# Reading a minibinder's interface with a CdiA nuclease domain

The starting design is a 64-residue minibinder with two helices. Its target is a tRNA nuclease CdiA C-terminal domain-containing protein from Streptomyces, possibly just one domain of it.

Target sequence: MDAPRGNEPLPELTPEERTAHWGHLDEVAHRSPEDFDQLQRDPDKNGGISEPSKDEARVGLDLREQGRLPDDIQRPSVADRGEFYSPSTGRYYDIKGVHSDWPPFNNVRDKSQPFRGAYDPANNTRWVSKLSEQIVGKNRTVILDVRNANQAAIDDIKSIVEKNGWEDNVIWYP

Starting design: MLSRRERRRERRRYRRLARILAAGINFLLRKLERGGLSPKIERKIASSIIKLAIRFKRTVAKIR

Here is the predicted structure of the unmutated complex.
């Protein structure tokens, strides 16, 4: 059985590509302002809005425009059910970020320092265990957000997904 | 040598990247059109557009 259509990671993005991609996401949100307003409301925070929940909404809308998420994605109606739900398919979706450097919304002034929360291929057991819990334990599709990941992280996670047979359970973003 | 299915997956992958690059270029061009930017910032944006355009050309070539 062939892997799902279009479900391969892109190469590591350059800094210019990351910046351009953020501008693209802002325009995605502007094209669907009512959906963006609804999707940024985080059920895990009682409908609260934050920079992370806005970013999640932009990612969801971008994937929807690409035809990689269903047109009817919405926030789950209750907490602790991931980032998106599709009524037509009955599927829940998690977004799981991979960072090799400081995340864009971090307030750290000296970003020349290493990011301690960075994905480390040599020390990934907990990260992989959480991915397994989402896919196997909770039967969710996981959006692997690798916008801020270097090539070593992308390659390592791709190998893990393939070794475990999870190709049909993940969506590589962007 | 790639199978027919593998070639279709590779083309879709590079089309995704091409879409990101094109959207990024368009976004930066709109910033220049609006104006109100310092000459230093305008030069940085122009440089970024050139880098993205070069990568776009290379990416489209991989779509065949």
């Amino acid at each position: 059985m062939d892997a799902p259509r279009g479900n391969e990671p892109l190469p590591e993005l350059t800094p210019e590509e990351r910046t351009a991609h953020w501008g693209h996401l802002d325009e995605v949100a502007h094209r669907s302002p009512e959906d963006f307003d609804q999707l940024q409301r985080d059920p895990d925070k009682n409908g609260g809005i934050s920079e992370p929940s806005k970013d999640e909404a932009r990612v969801g809308l971008d994937l929807r425009e690409q035809g990689r998420l269903p047109d009817d994605i919405q926030r789950p109606s209750v907490a602790d059910r991931g980032e998106f739900y599709s009524p037509s398919t009955g599927r829940y979706y998690d977004i799981k970020g991979v960072h090799s450097d400081w995340p864009p919304f971090n307030n750290v002034r000296d970003k020349s320092q290493p990011f301690r929360g960075a994905y480390d291929p040599a020390n990934n057991t907990r990260w992989v265990s959480k991915l397994s819990e989402q896919i196997v334990g909770k039967n969710r599709t996981v959006i692997l957000d690798v916008r801020n990941a270097n090539q070593a992280a992308i390659d390592d996670i791709k190998s893990i997904v393939e070794k475990n047979g999870w190709e049909d359970n993940v969506i590589w973003y962007p | 040598m790639l199978s027919r299915r593998e070639r279709r997956r590779e083309r879709r992958r590079y089309r995704r990247l091409a879409r990101i690059l094109a959207a990024g270029i368009n976004f930066l061009l709109r910033k220049l059109e609006r104006g109100g930017l310092s000459p230093k910032i305008e030069r940085k944006i122009a440089s970024s557009i050139i880098k993205l355009a070069i990568r776009f050309k290379r990416t489209v070539a991989k779509i065949r």

The binder's arginine-rich first helix runs from the target's N-terminal loop along the helix bearing His21, His24 and Glu27. Its second helix meets target Glu16 and Glu17. Every structure and binding outcome here is computed, and none is measured.

Each step makes substitutions in the current lead, the best binder so far.

## The first helix and the target's N-terminal loop

Step 1. Binder Arg13 hydrogen-bonds to the backbone of target Pro9 and rests on Pro11. Does the R13D variant bind less or more avidly than the current lead?

Prediction: Less avidly. No reliable pose emerges, perhaps because the short aspartate cannot replace arginine's reach to the loop. The starting design remains the lead.

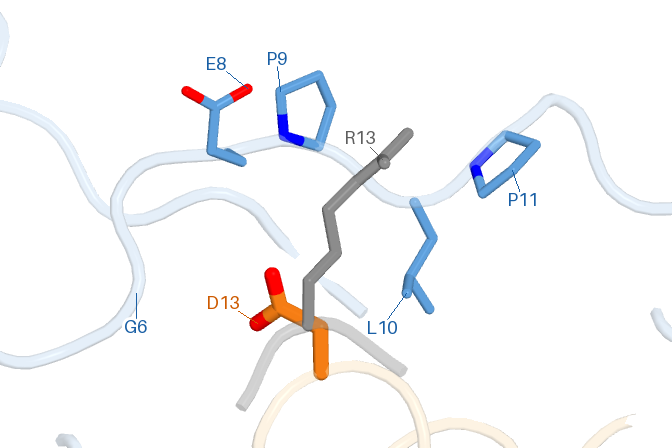
R13D beside target Pro9 and Pro11, with the old side chain gray, the new one orange and target residues blue. Dashes in these pictures mark polar contacts in a single prediction; only those that persist from model to model count as bonds in the text.

Step 2. Binder Arg5 has no consistent target contact. If the lead acquires R5F, which way does binding move?

Prediction: Probably nowhere. Phenylalanine finds no steady partner either, suggesting that this position lies outside the interface. The lead is unchanged.

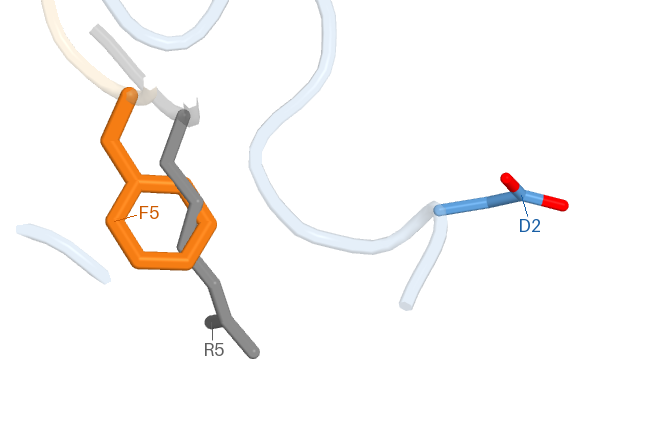
R5F with target Asp2.

Step 3. Binder Arg13 touches target Pro9 and Pro11, and binder Ala23 sits against target His24. Up, down or flat: how does R13D/A23G affect binding?

Prediction: Up, by a lot, and both substitutions are carried forward. Asp13 lies on target Leu10, while binder Gly23 only grazes the target helix. Binder Arg19 gains a hydrogen bond to target His24, and binder Leu17 meets target Glu17, though binder Lys51 loses its salt bridge. Since R13D alone hurts, glycine makes the difference in this pairing, possibly by letting the helices settle closer.

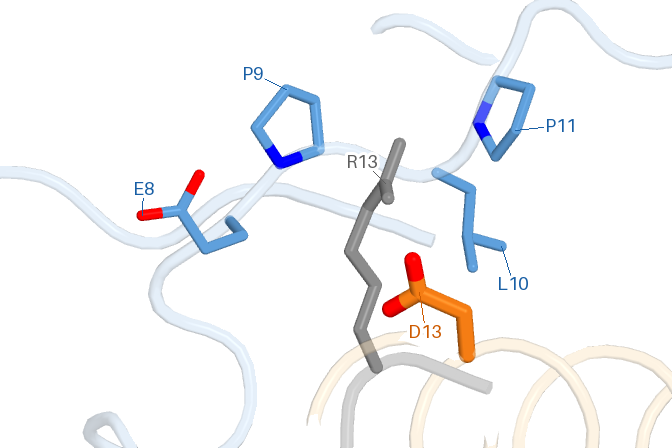
R13D beside target Glu8, Pro9, Leu10 and Pro11.

## Contacts across both binder helices

Step 4. Binder Arg5 brushes target Asp2, Leu17 touches target Glu17, Phe27 covers target Gly23, Asp26 and Glu27, and Arg55 pairs with target Glu16 and Glu17. Does R5Y/L17N/F27K/R55Y bind less or more avidly?

Prediction: Much less avidly, with no dependable pose. Losing nonpolar packing and Arg55's charge could both matter, but their effects cannot be separated.

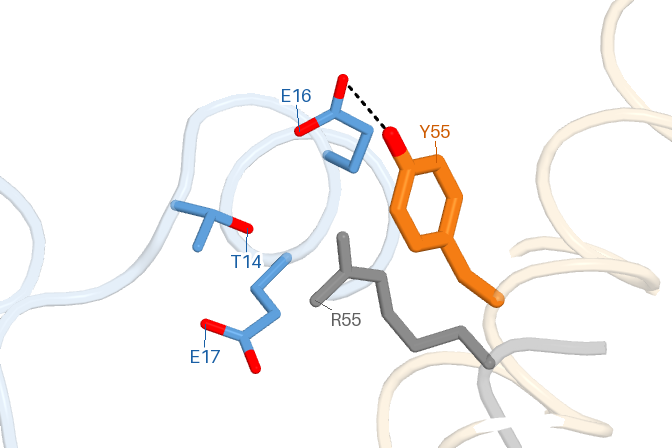
R55Y near target Thr14, Glu16 and Glu17.

Step 5. Binder Leu17 touches target Glu17, and Arg19 bonds to target His24, Asp62 and Glu65. Binder Gly23 and Gly24 skim the target helix. Which way does L17M/R19A/G23A/G24A move binding?

Prediction: Sharply downward, most likely. The model cannot place this variant with confidence. Alanine cannot supply Arg19's polar bonds, and methyl groups replacing the glycines may hold the helices apart.

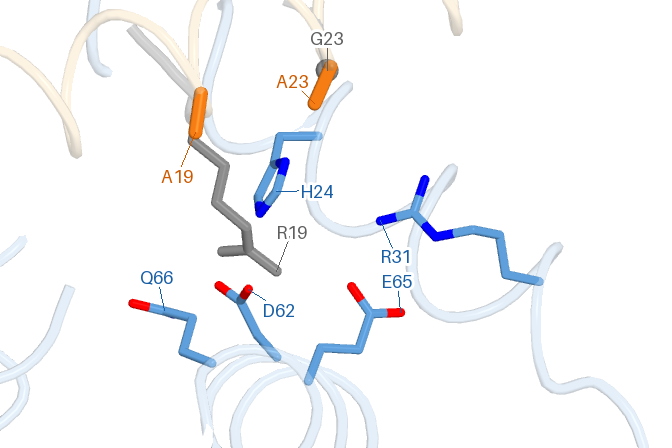
R19A and G23A, overlaid on the earlier design's pose, with target His24, Asp62 and Glu65.

Step 6. Binder Arg9 touches target Glu8, Leu17 touches target Glu17, Gly23 skims the target helix, and Leu52 rests on target Glu16 and Ala20. Up, down or flat for R9H/L17N/G23N/L52F?

Prediction: Far down, without a convincing pose. Crowding at binder positions 23 and 52 is plausible, though no single substitution can be blamed.

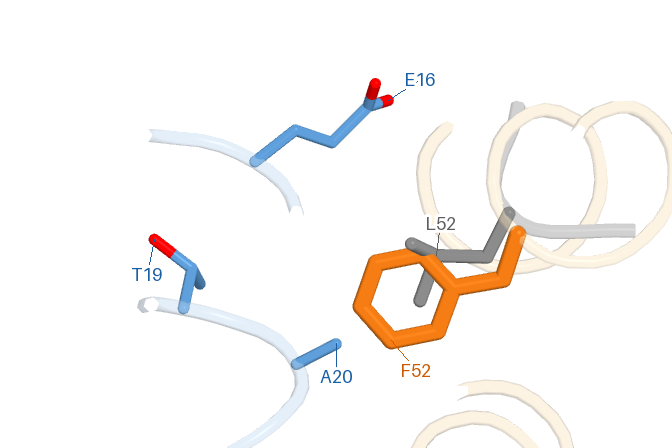
L52F, overlaid on the earlier design's pose, with target Glu16, Thr19 and Ala20.

## Around target Leu10 and Pro174

Step 7. Binder Asp13 and Arg16 both touch target Leu10, and Arg16 hydrogen-bonds to the backbone of target Glu8, Trp172 and Pro174. Does D13M/R16Y bind less or more avidly?

Prediction: Much less avidly. Met13 covers target Leu10 and Pro11, and Tyr16 hydrogen-bonds to target His21 and Asp62. However, Arg16's backbone bonds are gone, as is binder Arg19's bond to target His24. The new contacts apparently fail to compensate.

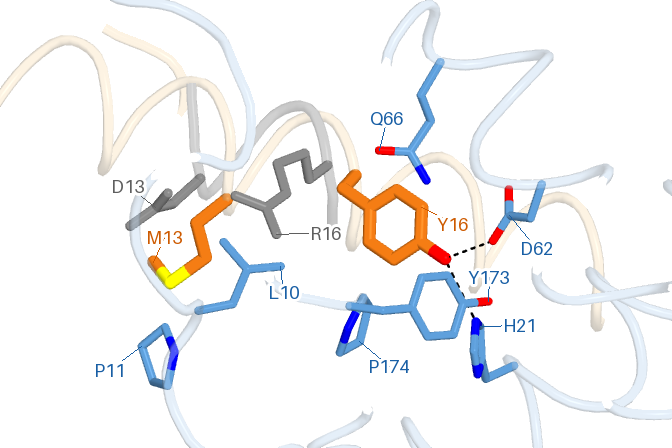
R16Y and D13M with target Leu10, Pro11, His21 and Asp62.

Step 8. Binder Arg5 brushes target Asp2, and Asp13 lies on target Leu10. If the lead acquires R5L/D13Y, where does binding go?

Prediction: Steeply downward, most likely. Leu5 has no steady partner and Tyr13 still touches target Leu10, so the contacts do not explain the drop. Position 5's earlier tolerance casts suspicion on the tyrosine.

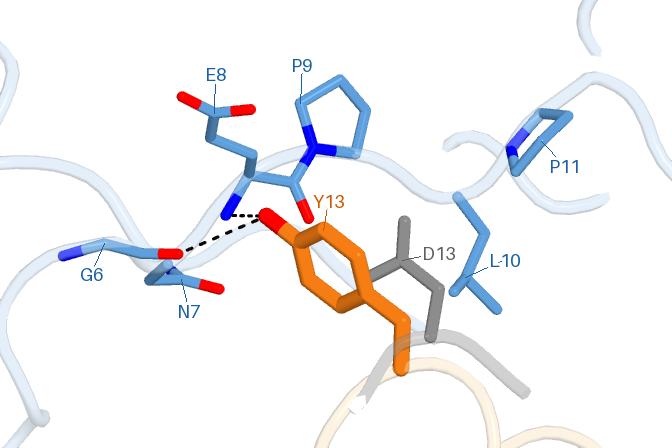
D13Y beside target Pro9, Leu10 and Pro11.

Step 9. Binder Asp13 touches target Leu10, and Ile20 nestles against target Ala20, His21 and Pro174. Up, down or flat for D13R/I20A?

Prediction: Down, by a wide margin, and no trustworthy pose appears. Alanine may leave a hollow at the center of the interface, although the restored arginine could contribute too.

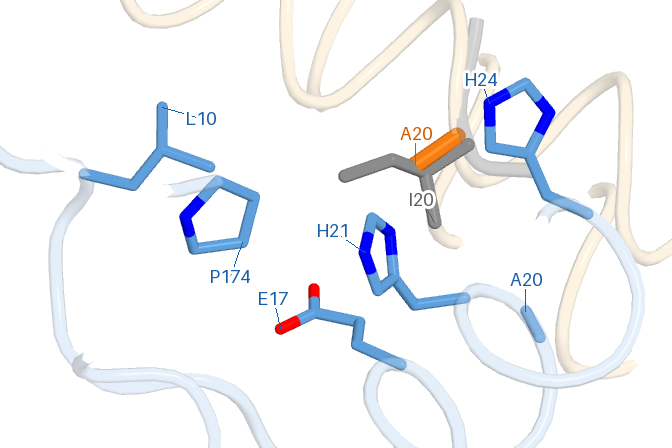
I20A with target Ala20, His21 and Pro174.

## Along the target's acidic, histidine-bearing helix

Step 10. Binder Arg12 touches target Arg5, and Lys51 touches target Glu16. Binder Arg19 forms salt bridges with target Asp62 and Glu65, as Arg30 does with Asp26 and Glu27. Does R12H/R19F/R30N/K51M bind less or more avidly?

Prediction: Far less avidly, with its placement uncertain. Stripping so much positive charge probably suits this acidic surface poorly.

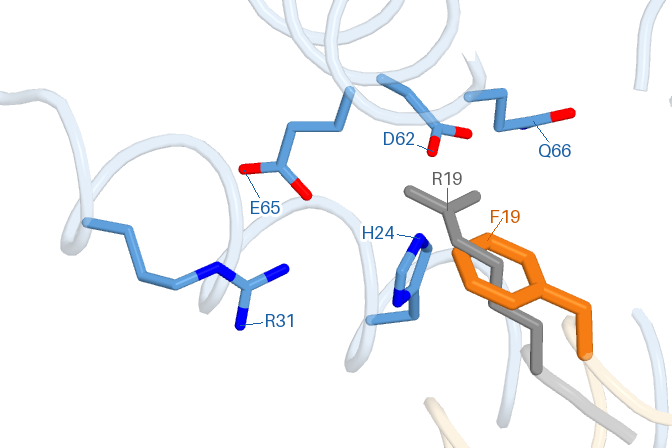
R19F with target His24, Asp62, Glu65 and Gln66.

Step 11. Binder Gly23 lightly touches the target helix, and Phe27 covers target Gly23, Asp26 and Glu27. Which way does G23Y/F27R move binding?

Prediction: Strongly downward, most likely, with no settled pose. Arginine might seem to suit the nearby acids, but it replaces a flat ring, and tyrosine may not fit where glycine sat.

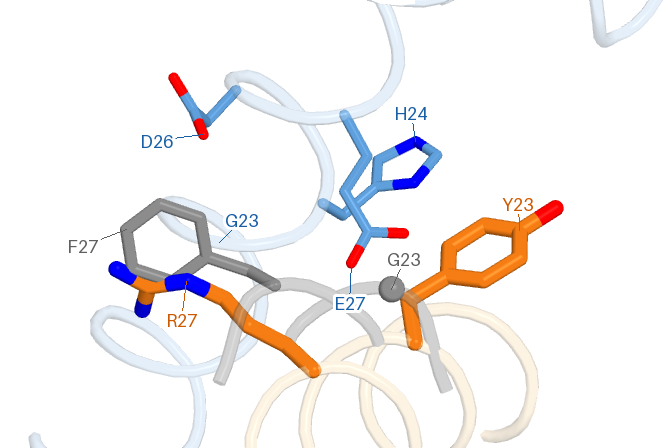
F27R and G23Y against target Gly23, His24, Asp26 and Glu27.

Step 12. Binder Phe27 lies over target Gly23, Asp26 and Glu27. Up, down or flat for F27E alone?

Prediction: Far down. Glutamate reaches the same residues and makes a backbone hydrogen bond with target Glu27, but brings negative charge close to the target's acids. Binder Arg30 loses its bridge to target Asp26, and Leu52 leaves target Glu16. Repulsion probably compounds the loss of the ring.

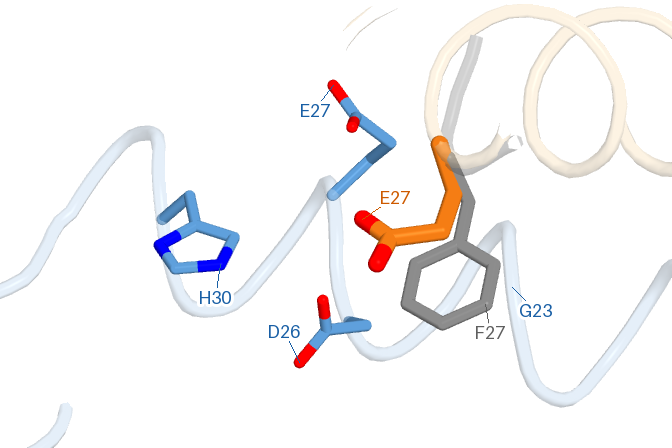
F27E with target Gly23, Asp26, Glu27 and His30.

Step 13. Binder Arg16 bonds to target backbone, Ile20 touches target His21 and Pro174, Leu21 grazes target Glu17 and Ala20, and Arg30 pairs with target Asp26 and Glu27. Does R16L/I20F/L21I/R30Y bind less or more avidly?

Prediction: Much less avidly, and the pose is unresolved. Losing the arginines' polar bonds is a plausible cause, so this says little about Phe20 itself.

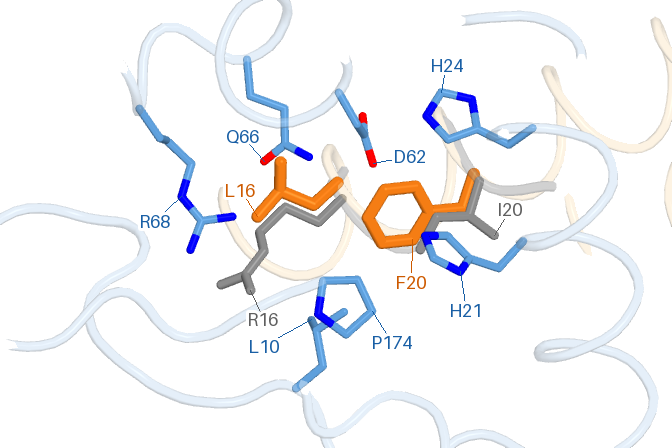
I20F and R16L with target Leu10, His21, Arg68 and Pro174.

Step 14. Binder Phe27 again covers target Gly23, Asp26 and Glu27. If the lead acquires F27I, which way does binding move?

Prediction: Well downward, most likely, with no credible pose. Nonpolar character alone seems insufficient. Target Gly23 has no side chain, leaving a shallow surface that a flat ring may cover better than branched isoleucine.

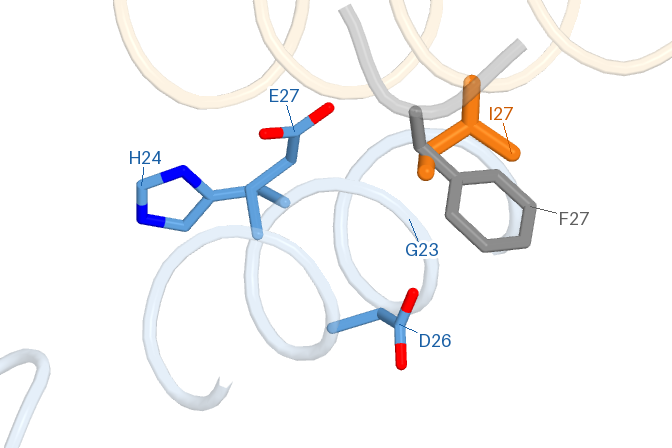
F27I against target Gly23, Asp26 and Glu27.

Step 15. Binder Ile20 contacts target Ala20, His21 and Pro174. Up, down or flat for I20Y?

Prediction: Up, and I20Y joins the lead. Tyrosine lies against target His21, His24 and Pro174, and hydrogen-bonds to Gln66 and the Pro174 backbone. Binder Arg16 gives up its backbone bonds, but a ring that fills this space and has a polar tip apparently outweighs that loss.

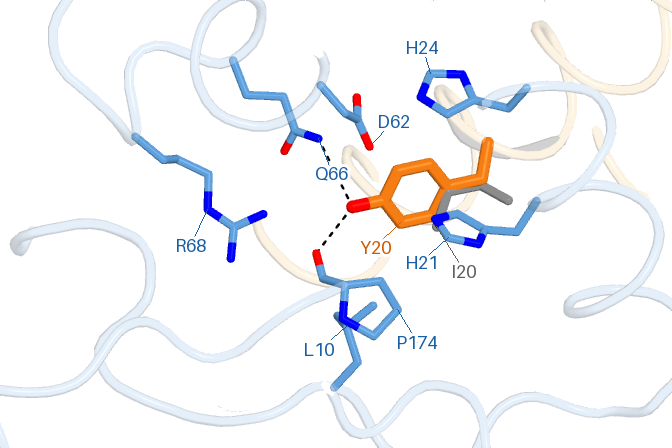
I20Y among target His21, His24, Gln66 and Pro174.

Step 16. Binder Asn26 rests against target Glu27. Does N26R bind less or more avidly than the current lead?

Prediction: Far less avidly, with no assured pose. The lead's contacts do not explain this, given the opposite charge nearby. Arginine may be too bulky, or may compete with binder Arg30.

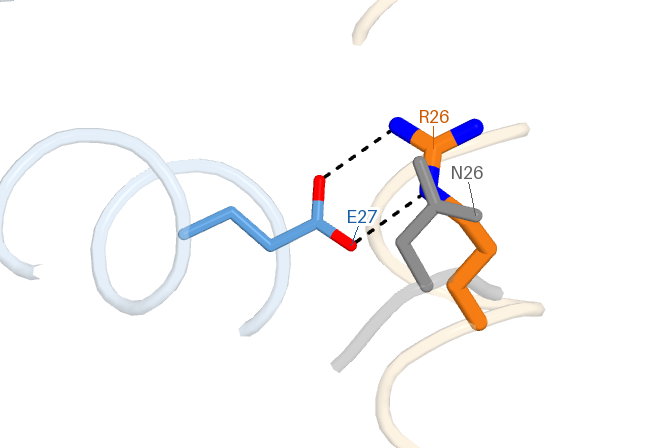
N26R beside target Glu27.

Step 17. Binder Arg30 forms salt bridges with target Asp26 and Glu27 and touches His30. Which way does R30N move binding?

Prediction: Markedly downward, most likely. Asn30 hydrogen-bonds to target Glu27, as binder Asn26 now does, but the salt bridges vanish. Neutral hydrogen bonds seem a poor replacement for a long, charged side chain here.

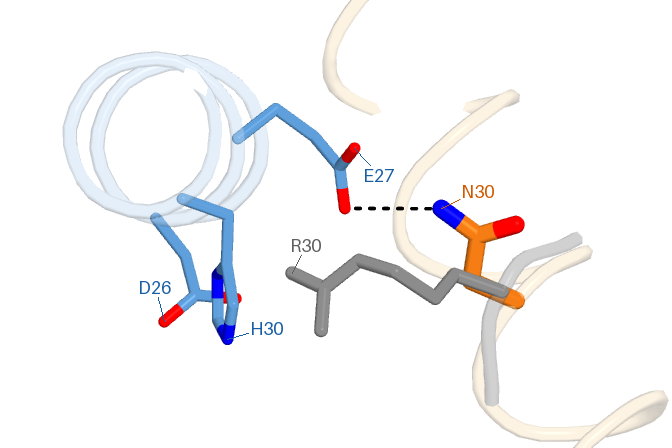
R30N with target Asp26, Glu27 and His30.

## The middle of the interface and its outskirts

Step 18. Binder Asp13 touches target Leu10, Tyr20 bonds to target Gln66 and Pro174, Asn26 touches target Glu27, and Lys31 has no steady partner. Up, down or flat for D13R/Y20I/N26G/K31M?

Prediction: Far down. Arg13 gains a salt bridge to target Glu8, and binder Arg16 recovers bonds to the target's Glu8 and Pro174 backbone. Yet Ile20 lacks tyrosine's hydrogen bonds, Gly26 scarcely reaches target Glu27, and Met31 stays unengaged. Undoing I20Y probably explains part of the drop.

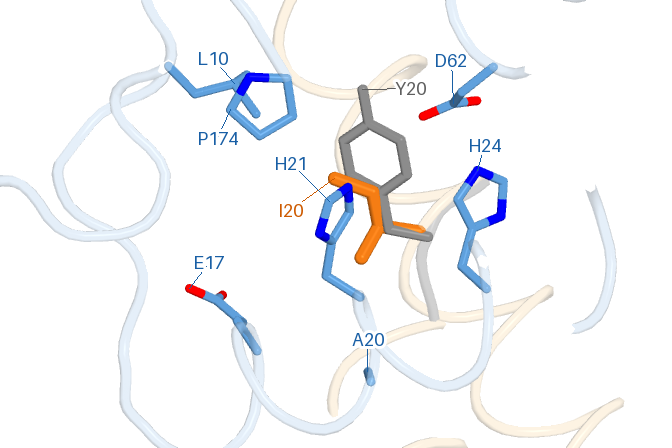
Y20I with target Ala20, His21, His24 and Pro174.

Step 19. Binder Leu17 now only grazes target Leu10, Leu13 and Glu17, while binder Glu33, Lys44 and Arg64 make no lasting target contact. Does L17I/E33K/K44A/R64Q bind less or more avidly?

Prediction: More avidly, and all four are kept. Ile17 sits more firmly on target Glu17, while the others remain out of contact. Snugger packing may help, but so may changes in the binder's own stability or charge distribution.

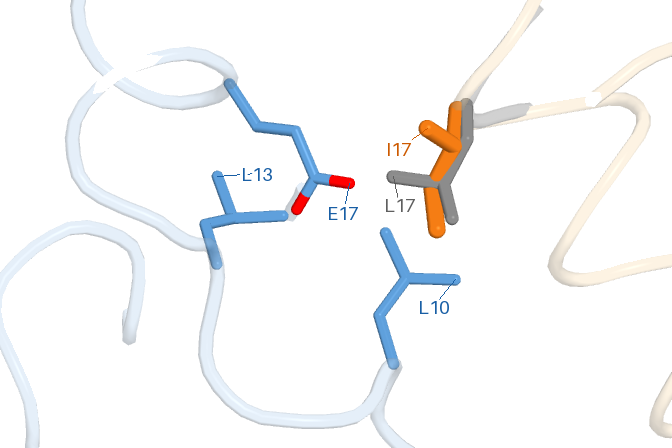
L17I near target Leu10, Leu13 and Glu17.

## What this target wants

The best design overall carries R13D/L17I/Y20 changes on the first helix's interface, specifically R13D, L17I and I20Y, together with A23G, E33K, K44A and R64Q. It has a confidently modelled interface and is predicted to bind far better than the start.

Final design: MLSRRERRRERRDYRRIARYLAGGINFLLRKLKRGGLSPKIERAIASSIIKLAIRFKRTVAKIQ

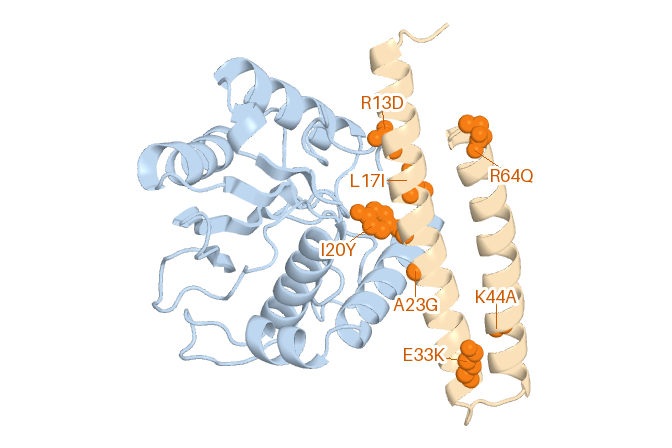
The final complex, with the target pale blue, the binder pale orange and side chains that differ from the start as orange spheres.

The predictions favor two aromatic anchors on the binder: Tyr20, packing among target His21, His24 and Pro174 while bonding to Gln66, and Phe27, lying over target Gly23. Between them they favor glycine at binder position 23. Arg30 supplies positive charge for target Asp26 and Glu27, and Asn26 fares better than arginine beside it.

Support elsewhere is less direct, coming from modelled contacts and combined substitutions. It favors binder Lys51 and Arg55 facing target Glu16 and Glu17, Arg9 by target Glu8, retention of Arg16 and Arg19, and aliphatic side chains at 17 and 52. Asp13 is favored only in the company of Gly23.

The predictions argue against bulk at binder position 23, an acid or branched aliphatic at 27, and a small side chain at 20. They also caution against removing the arginines that face the target's acids, or assuming that any added positive charge will help.